# Mutations in a minibinder against NrdR

The target was the bacterial transcriptional repressor NrdR.

Target sequence: MKCPYCGADQDKVIESRTSNEGDVIRRRRECEKCGERFTSYERIEPRATFVIKKDGRREPYDREKIKKGLLRAVEKRPISMEKIDQVIQMIEKKLPYNNENEVSTDQIGLLVMEELEKLDPVAYVRFASVYREFKTVNEFVEEIKTLIKVK

Starting binder: GGIRMLKVELFKLEDKDGNVMYIIIISQPGKLPKVMVLEEKDAKKARRELKKIVKEARKDPDIEVEVVEKELKDDNIDLEDFTITFKEKEKQ

Modelled complex:
Amino acid sequence: MKCPYCGADQDKVIESRTSNEGDVIRRRRECEKCGERFTSYERIEPRATFVIKKDGRREPYDREKIKKGLLRAVEKRPISMEKIDQVIQMIEKKLPYNNENEVSTDQIGLLVMEELEKLDPVAYVRFASVYREFKTVNEFVEEIKTLIKVK
Amino acid sequence: GGIRMLKVELFKLEDKDGNVMYIIIISQPGKLPKVMVLEEKDAKKARRELKKIVKEARKDPDIEVEVVEKELKDDNIDLEDFTITFKEKEKQ
Repeated sequence: MKCPYCGADQDKVIESRTSNEGDVIRRRRECEKCGERFTSYERIEPRATFVIKKDGRREPYDREKIKKGLLRAVEKRPISMEKIDQVIQMIEKKLPYNNENEVSTDQIGLLVMEELEKLDPVAYVRFASVYREFKTVNEFVEEIKTLIKVK
Repeated sequence: GGIRMLKVELFKLEDKDGNVMYIIIISQPGKLPKVMVLEEKDAKKARRELKKIVKEARKDPDIEVEVVEKELKDDNIDLEDFTITFKEKEKQ
């Protein structure tokens, strides 16, 4: 590996550790030319993952977009950033990618709502309000009739 | 085909000043919810609207309807947050 101090590609590994989850190898290296020590990390290259938008567009998955949506839903709520990060990790674990490593925004929205309901019911209702599309009870009843006829 | 599940939730939100808002959320497994903010501010009238929705849904015996009523009250509720849409999320 290229030495960050002298640029020589001559080193030896003097120590290796795996992460607690086994997904990262930390290696301590010593340059054989200059004697300086440096650290390298070895990870499995993540596969590219994508989100399919409602209009059919395909964009790279970006966890920061989920985080922004969660932060808006919990605004003014007594919920720590640590808890938000845990919720994001839970969502990412459950993402139902297809054979092309794609997931729809609707599927992400469903997972976000599932986790918010557990986290804070006020934040859940606030997030759900993005799906507001009816102004009258009569419109809502007409939607129910449509659901009944979908056999 | 198979049995279809429908969950109908009536949420009463109350802020620190005693103002209330009623929201109905209708959800099915694997589908995004349908949401409405009721104009009604009275509990009896809000339940009357809920009953209209539930009655319509129960006309189909192949639909199992779960009805849930929840009251959410704390000092951190701001009712204006529920009248503003998250339209910026659709731009992503």

All structures and binding effects described here were inferred by computation rather than observed.

## Step 1: F11E, I23L, E39K, E88Q

Relative to the starting binder, the first baseline, F11E, I23L, E39K and E88Q were predicted to strongly disfavor complex formation. Binder strand residue F11 had packed against the target's Y124 and V125, whereas glutamate only grazed V125. L23 kept its V125 contact, and the other two positions contributed little. Putting a charge in place of a well-packed ring was the likeliest cost.

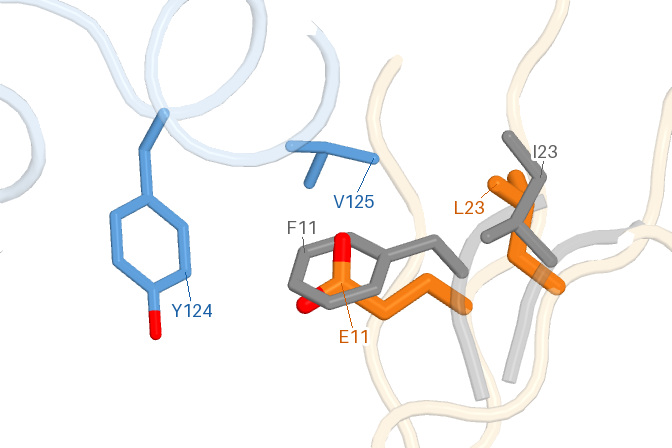
F11E and I23L beside target Y124 and V125, with old side chains gray, new ones orange and target residues blue. The close-ups each come from a single predicted structure, whose polar contacts are dashed; some don't hold up in repeat predictions, and the text doesn't count them.

## Step 2: K7R, E9Q, D75E, D81S

In the K7R, E9Q, D75E, D81S variant, predicted recognition of the target was better. On the binder's first strand, R7 preserved a salt bridge to target E117, while Q9 removed a negative charge beside that glutamate, plausibly relieving repulsion. S81 gave up salt bridges to target K76 and R126, and E75 made no lasting contact. This variant became the baseline.

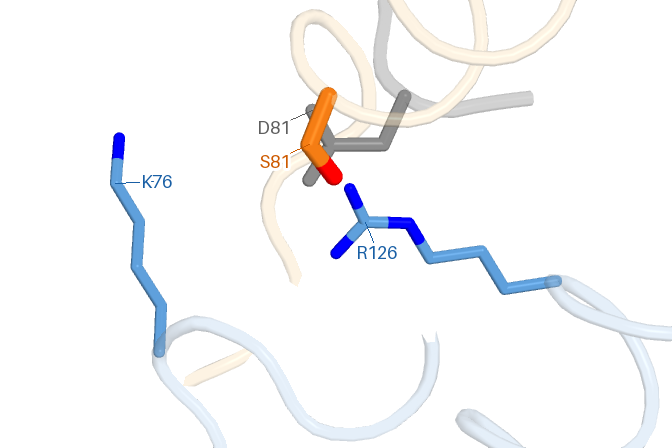
D81S with target K76 and R126.

## Step 3: V35F, N76D

The thing to know about V35F with N76D is that it weakened the modelled interaction. On the binder's third strand, phenylalanine reached target V125, S129 and R132 but lost valine's contact with Y131. Loop residue D76 lost a backbone hydrogen bond to target R77. Either loss may have mattered.

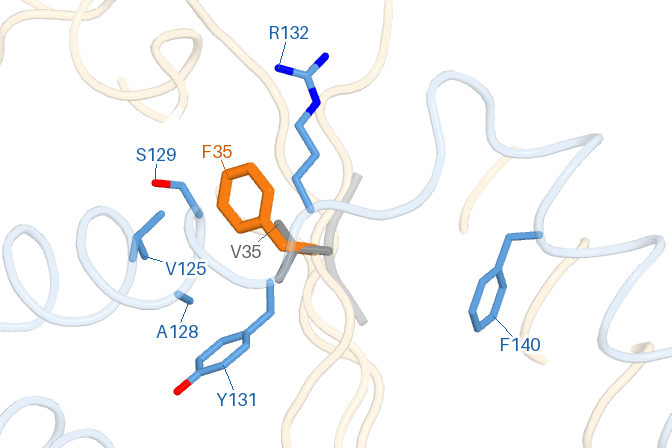
V35F among target V125, A128, S129, Y131, R132 and F140.

## Step 4: D60W, Q92E

D60W and Q92E yielded a binder predicted to be about equivalent to the baseline. Loop residue W60 extended the contact with target I148 to I144 and K145, but binder I24, I26 and K34 lost packing, perhaps cancelling the gain. Position 92 stayed off the interface. Neither mutation was kept.

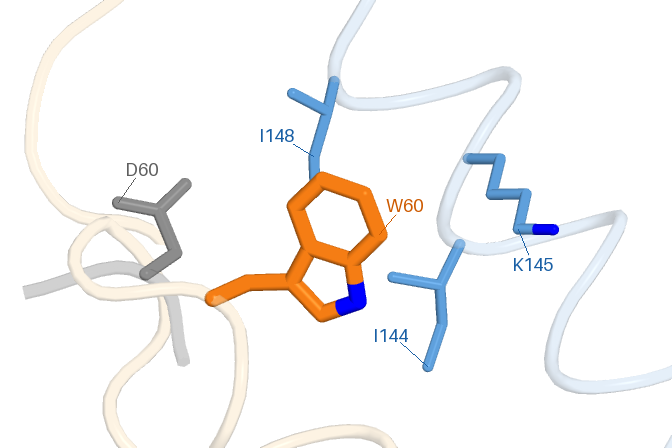
D60W beside target I144, K145 and I148.

## Step 5: K31E, L32Y, F82M, F86D

Relative to the baseline, K31E, L32Y, F82M and F86D seemed in the model to disfavor complex formation. Binder loop residue Y32 hydrogen-bonded to target D106 but lost leucine's packing on L110, and D86 lost phenylalanine's packing on target R132. M82 retained its contacts and E31 remained peripheral, so the two packing losses were plausible causes.

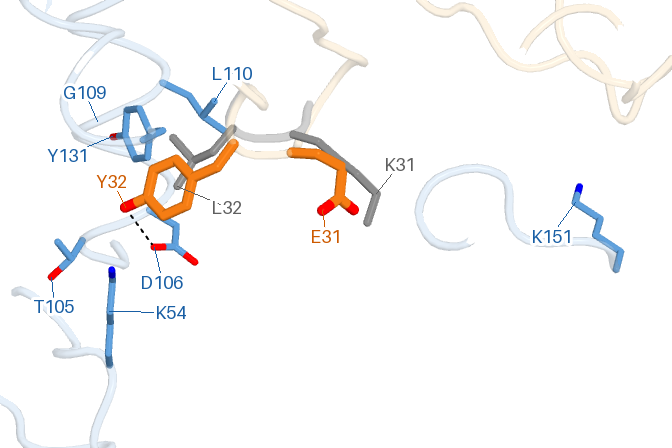
L32Y and K31E near target D106, L110 and Y131.

## Step 6: Q9Y, Q28I, P33L, S81F

With Q9Y, Q28I, P33L and S81F, computed recognition was much poorer. The binder shifted position, bringing Y9 against target V137 and breaking the salt bridge from R7 to target E117. Loop residue P33 had rested on target M113 and Y131, but L33, I28 and F81 found no stable partners. Losing proline's rigidity may have contributed.

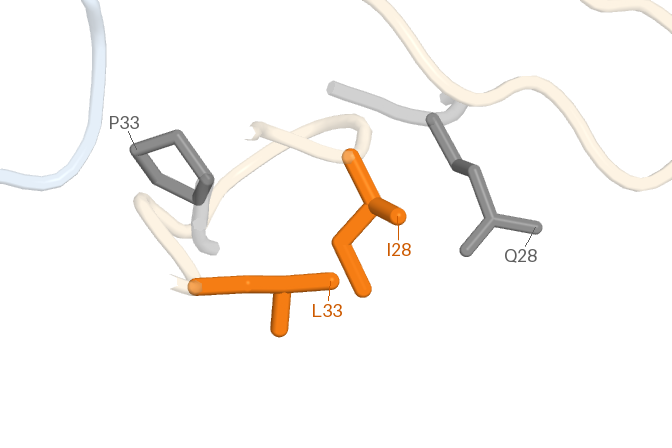
P33L and Q28I, with the baseline binder overlaid on the variant's pose.

## Step 7: K31I, L32F, K45E, N76E

K31I, L32F, K45E and N76E together weakened the predicted interaction. Binder F32 touched target G109, M113 and Y131 but left D106 and L110, while P33 and V35 came off Y131. E76 lost the hydrogen bond to target R77, and positions 31 and 45 engaged little. As with tyrosine, a ring at 32 may have fitted less well than leucine.

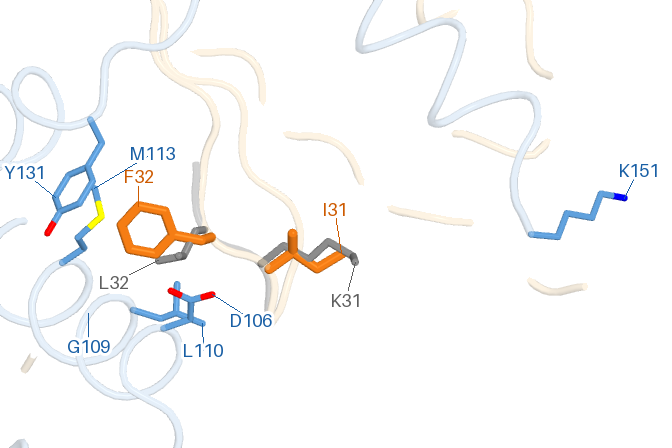
L32F and K31I near target D106, G109, L110, M113 and Y131.

## Step 8: R4K, I53V, D74L, F82Y

R4K, I53V, D74L and F82Y gave roughly the baseline's expected affinity and were not kept. Binder strand residue Y82 still packed on target V122 and R126 and added hydrogen bonds to their backbones. L74 traded a salt bridge with target R77 for packing on V122, V53 added target I144, and K4 lost a hydrogen bond to target I148. Gains and losses may have balanced.

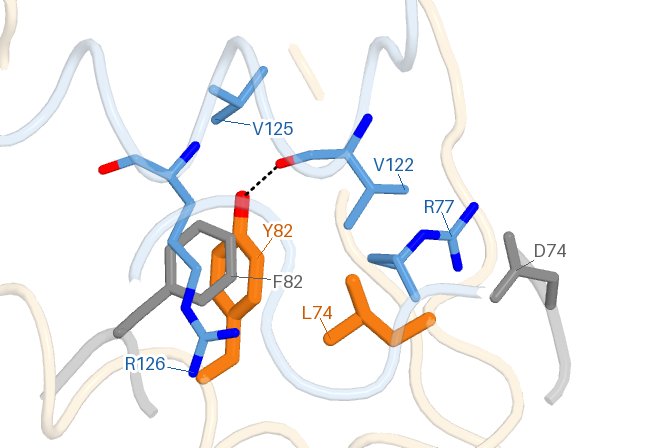
F82Y and D74L with target R77, V122, V125 and R126.

## Step 9: E56R, A57W, L72K, N76Q

E56R, A57W, L72K and N76Q were predicted to strongly disfavor complex formation. No reliable binding arrangement emerged, so new contacts could not explain the result. Binder helix residue E56 had lain against target V141 and K145, and strand residue L72 against P121 and V122. Positive charges could have been unwelcome at either site.

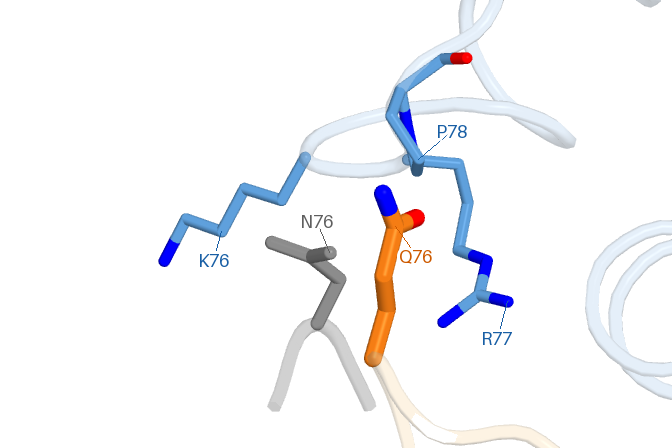
N76Q near target K76, R77 and P78, with the variant overlaid on the baseline pose.

## Step 10: P33R, E49I, E56R, Q92R

In the P33R, E49I, E56R, Q92R variant, predicted recognition was far poorer, and its placement was again uncertain. Binder P33 had packed on target M113 and Y131, and E49 on V137. Both unplaced variants shared E56R, suggesting repulsion from target K145, although that mutation was never tried alone.

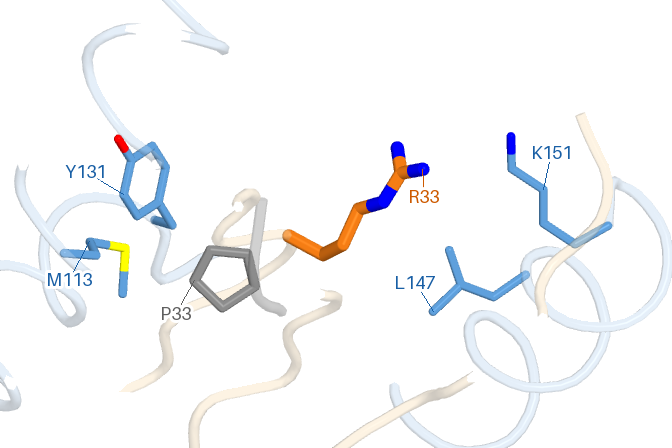
P33R near target M113 and Y131, with the variant overlaid on the baseline pose.

## Step 11: I23S, M36Q, S81R, F82H

I23S, M36Q, S81R and F82H greatly weakened the modelled interaction. Binder S23 only brushed target V125, Q36 kept F140 but lost T136 and V137, H82 lost V122 and V125, and R81 left R126. Polar replacements on three strands probably stripped away too much hydrophobic packing.

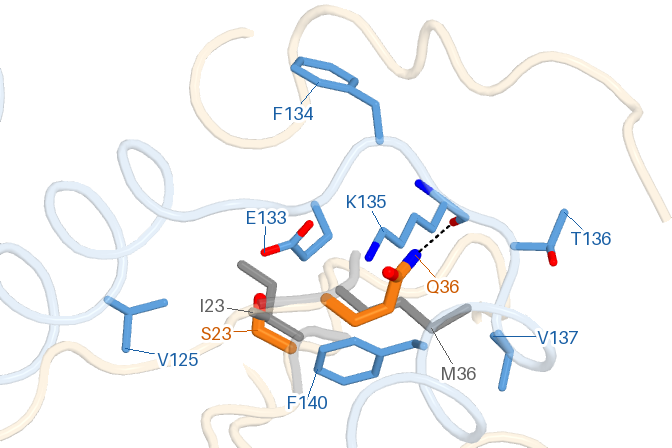
M36Q and I23S near target V125, T136, V137 and F140.

## Step 12: R4E, I23R, L32K, T85N

R4E, I23R, L32K and T85N yielded a looser predicted binder. Binder K32 formed a salt bridge with target D106, but sat near the like charge of K54 and lost L110, as the other replacements for L32 had. R23 still touched target V125, while E4 and N85 lost hydrogen bonds to target I148 and R126, respectively. The new ion pair apparently did not compensate.

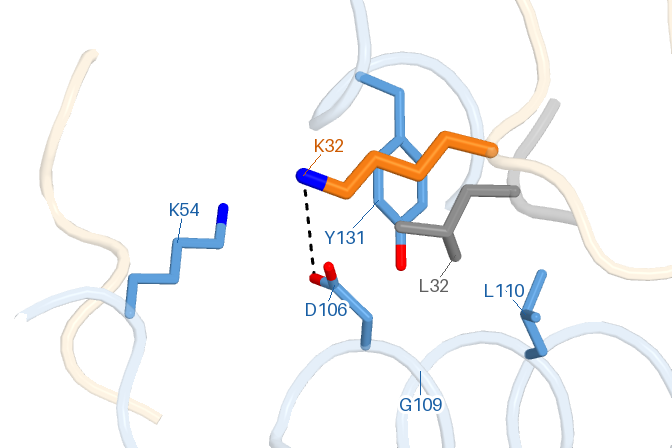
L32K among target K54, D106, G109, L110 and Y131.

## Step 13: L13F, E49Q, F82E, T85I

L13F, E49Q, F82E and T85I appeared in the model to sharply disfavor complex formation. Binder E82 formed a salt bridge with target R126 but abandoned V122 and V125, and I85 replaced a hydrogen bond to R126 with packing. F13 packed on those valines, and Q49 stayed on target V137. As with histidine, losing hydrophobic contact at 82 was a likely cost.

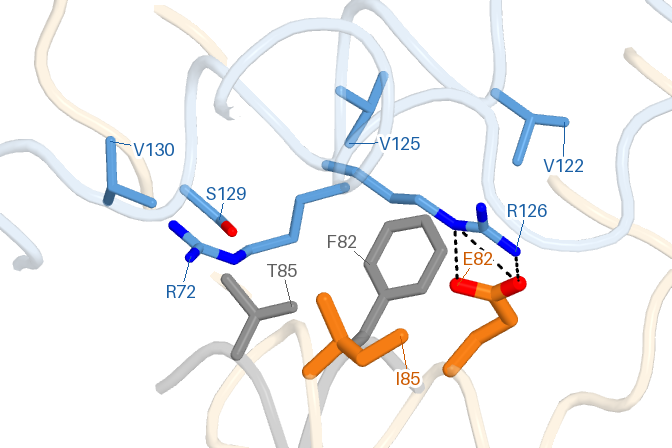
F82E and T85I near target V122, V125 and R126.

## Step 14: E39S, D60M

With E39S and D60M, predicted recognition was better. Binder loop residue M60 touched target I148 as aspartate had, but offered it a flexible nonpolar partner. S39 made no lasting contact. Elsewhere, binder I25 moved from target V125 to Y124 and A128, and I26 gained F134. Neither mutation could be credited alone, and the pair entered the baseline.

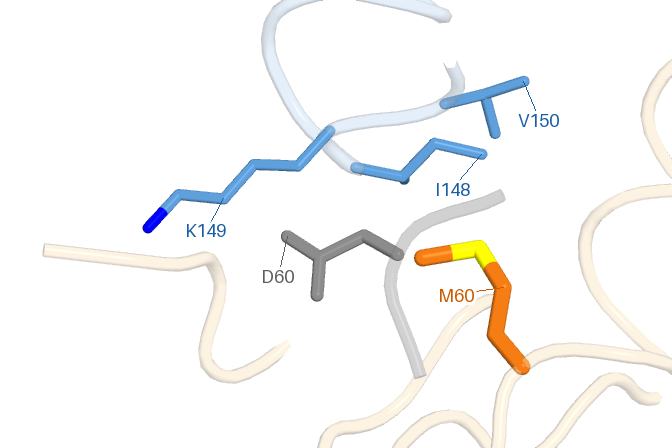
D60M near target I148, K149 and V150, with the previous binder overlaid on the variant's pose.

## Step 15: V8F, Q9G

V8F with Q9G weakened the computed interaction. Binder F8 packed on target I144 instead of F140. Q9 had by now been hydrogen-bonding to and packing on target Y124; glycine did neither, and binder F11 also lost Y124. Glycine's flexibility may have loosened this strand.

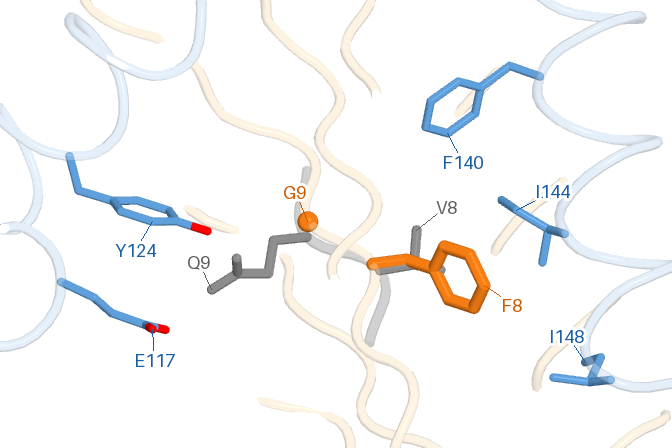
V8F and Q9G near target Y124, F140 and I144.

## Step 16: R7K, F86Y

R7K and F86Y yielded a binder on a par with the baseline in predicted affinity, and were not kept. Binder K7 retained the salt bridge to target E117, suggesting that either basic residue served. Y86 packed on and hydrogen-bonded to target R132, where F86 no longer had steady contact, without an evident net benefit.

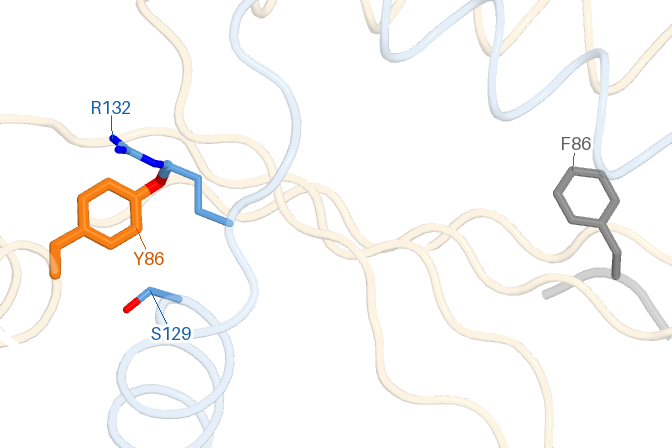
F86Y near target S129 and R132, with the baseline binder overlaid on the variant's pose.

## Step 17: F11L, I25V, V37A, D42E

Relative to the baseline, F11L, I25V, V37A and D42E were predicted to heavily disfavor complex formation. Three binder strand residues shrank: L11 only grazed target Y124 and V125, V25 withdrew from Y124 and A128, and A37 scarcely reached R132. E42 stayed on target V137. The smaller side chains probably left the interface underfilled.

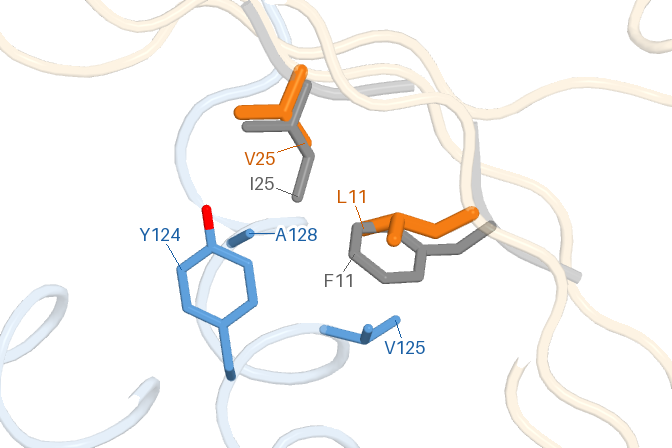
F11L and I25V beside target Y124, V125 and A128.

## Step 18: G30L, V35W, L38Q, I53M

In the G30L, V35W, L38Q, I53M variant, modelled recognition was much poorer. Binder W35, Q38 and M53 all gained contacts and L30 remained peripheral, so the contacts explained little. However, position 35 lost its backbone-to-backbone hydrogen bond with target Y131, and binder P33 came off that residue. As with phenylalanine, bulk at 35 may have disturbed the fit.

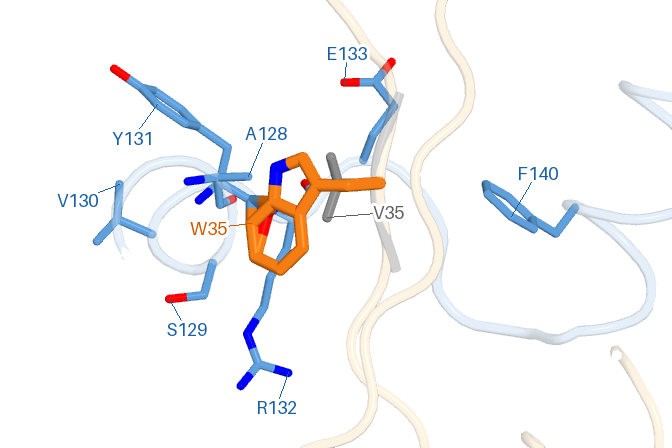
W35 replacing V35 near target A128, S129, Y131, R132 and E133.

## The resulting design

The best design came from step 14 and carried K7R, E9Q, E39S, D60M, D75E and D81S. It was predicted to bind far better than the starting binder, with a confidently modelled interface.

Final sequence: GGIRMLRVQLFKLEDKDGNVMYIIIISQPGKLPKVMVLSEKDAKKARRELKKIVKEARKMPDIEVEVVEKELKDENIDLESFTITFKEKEKQ

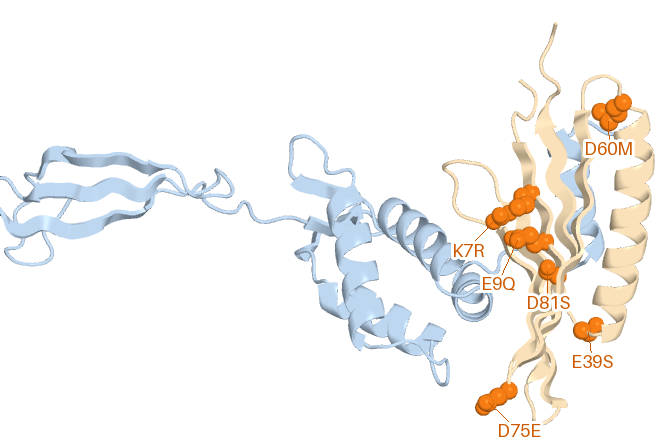
The final complex, with the target pale blue, the binder pale orange and side chains differing from the start as orange spheres.

## What the target wanted

The predictions favored well-fitted hydrophobic side chains: binder F11, I23 and I25 against target Y124, V125 and A128, and V8, I24, I26, M36, L50 and I53 across target F134, V137, F140 and I144. They also favored L32 beside target L110, P33 and a compact V35 against target Y131, methionine at 60 beside target I148, and phenylalanine or tyrosine at 82. Near target E117, they favored a basic residue at binder position 7 and neutral glutamine at 9.

Although mutations were always tried in groups, the predictions argued against shrinking the strands' hydrophobic residues or making them polar, placing rings at 32 or 35, and introducing arginine at 56. Extra hydrogen bonds or salt bridges did not appear to repay lost packing.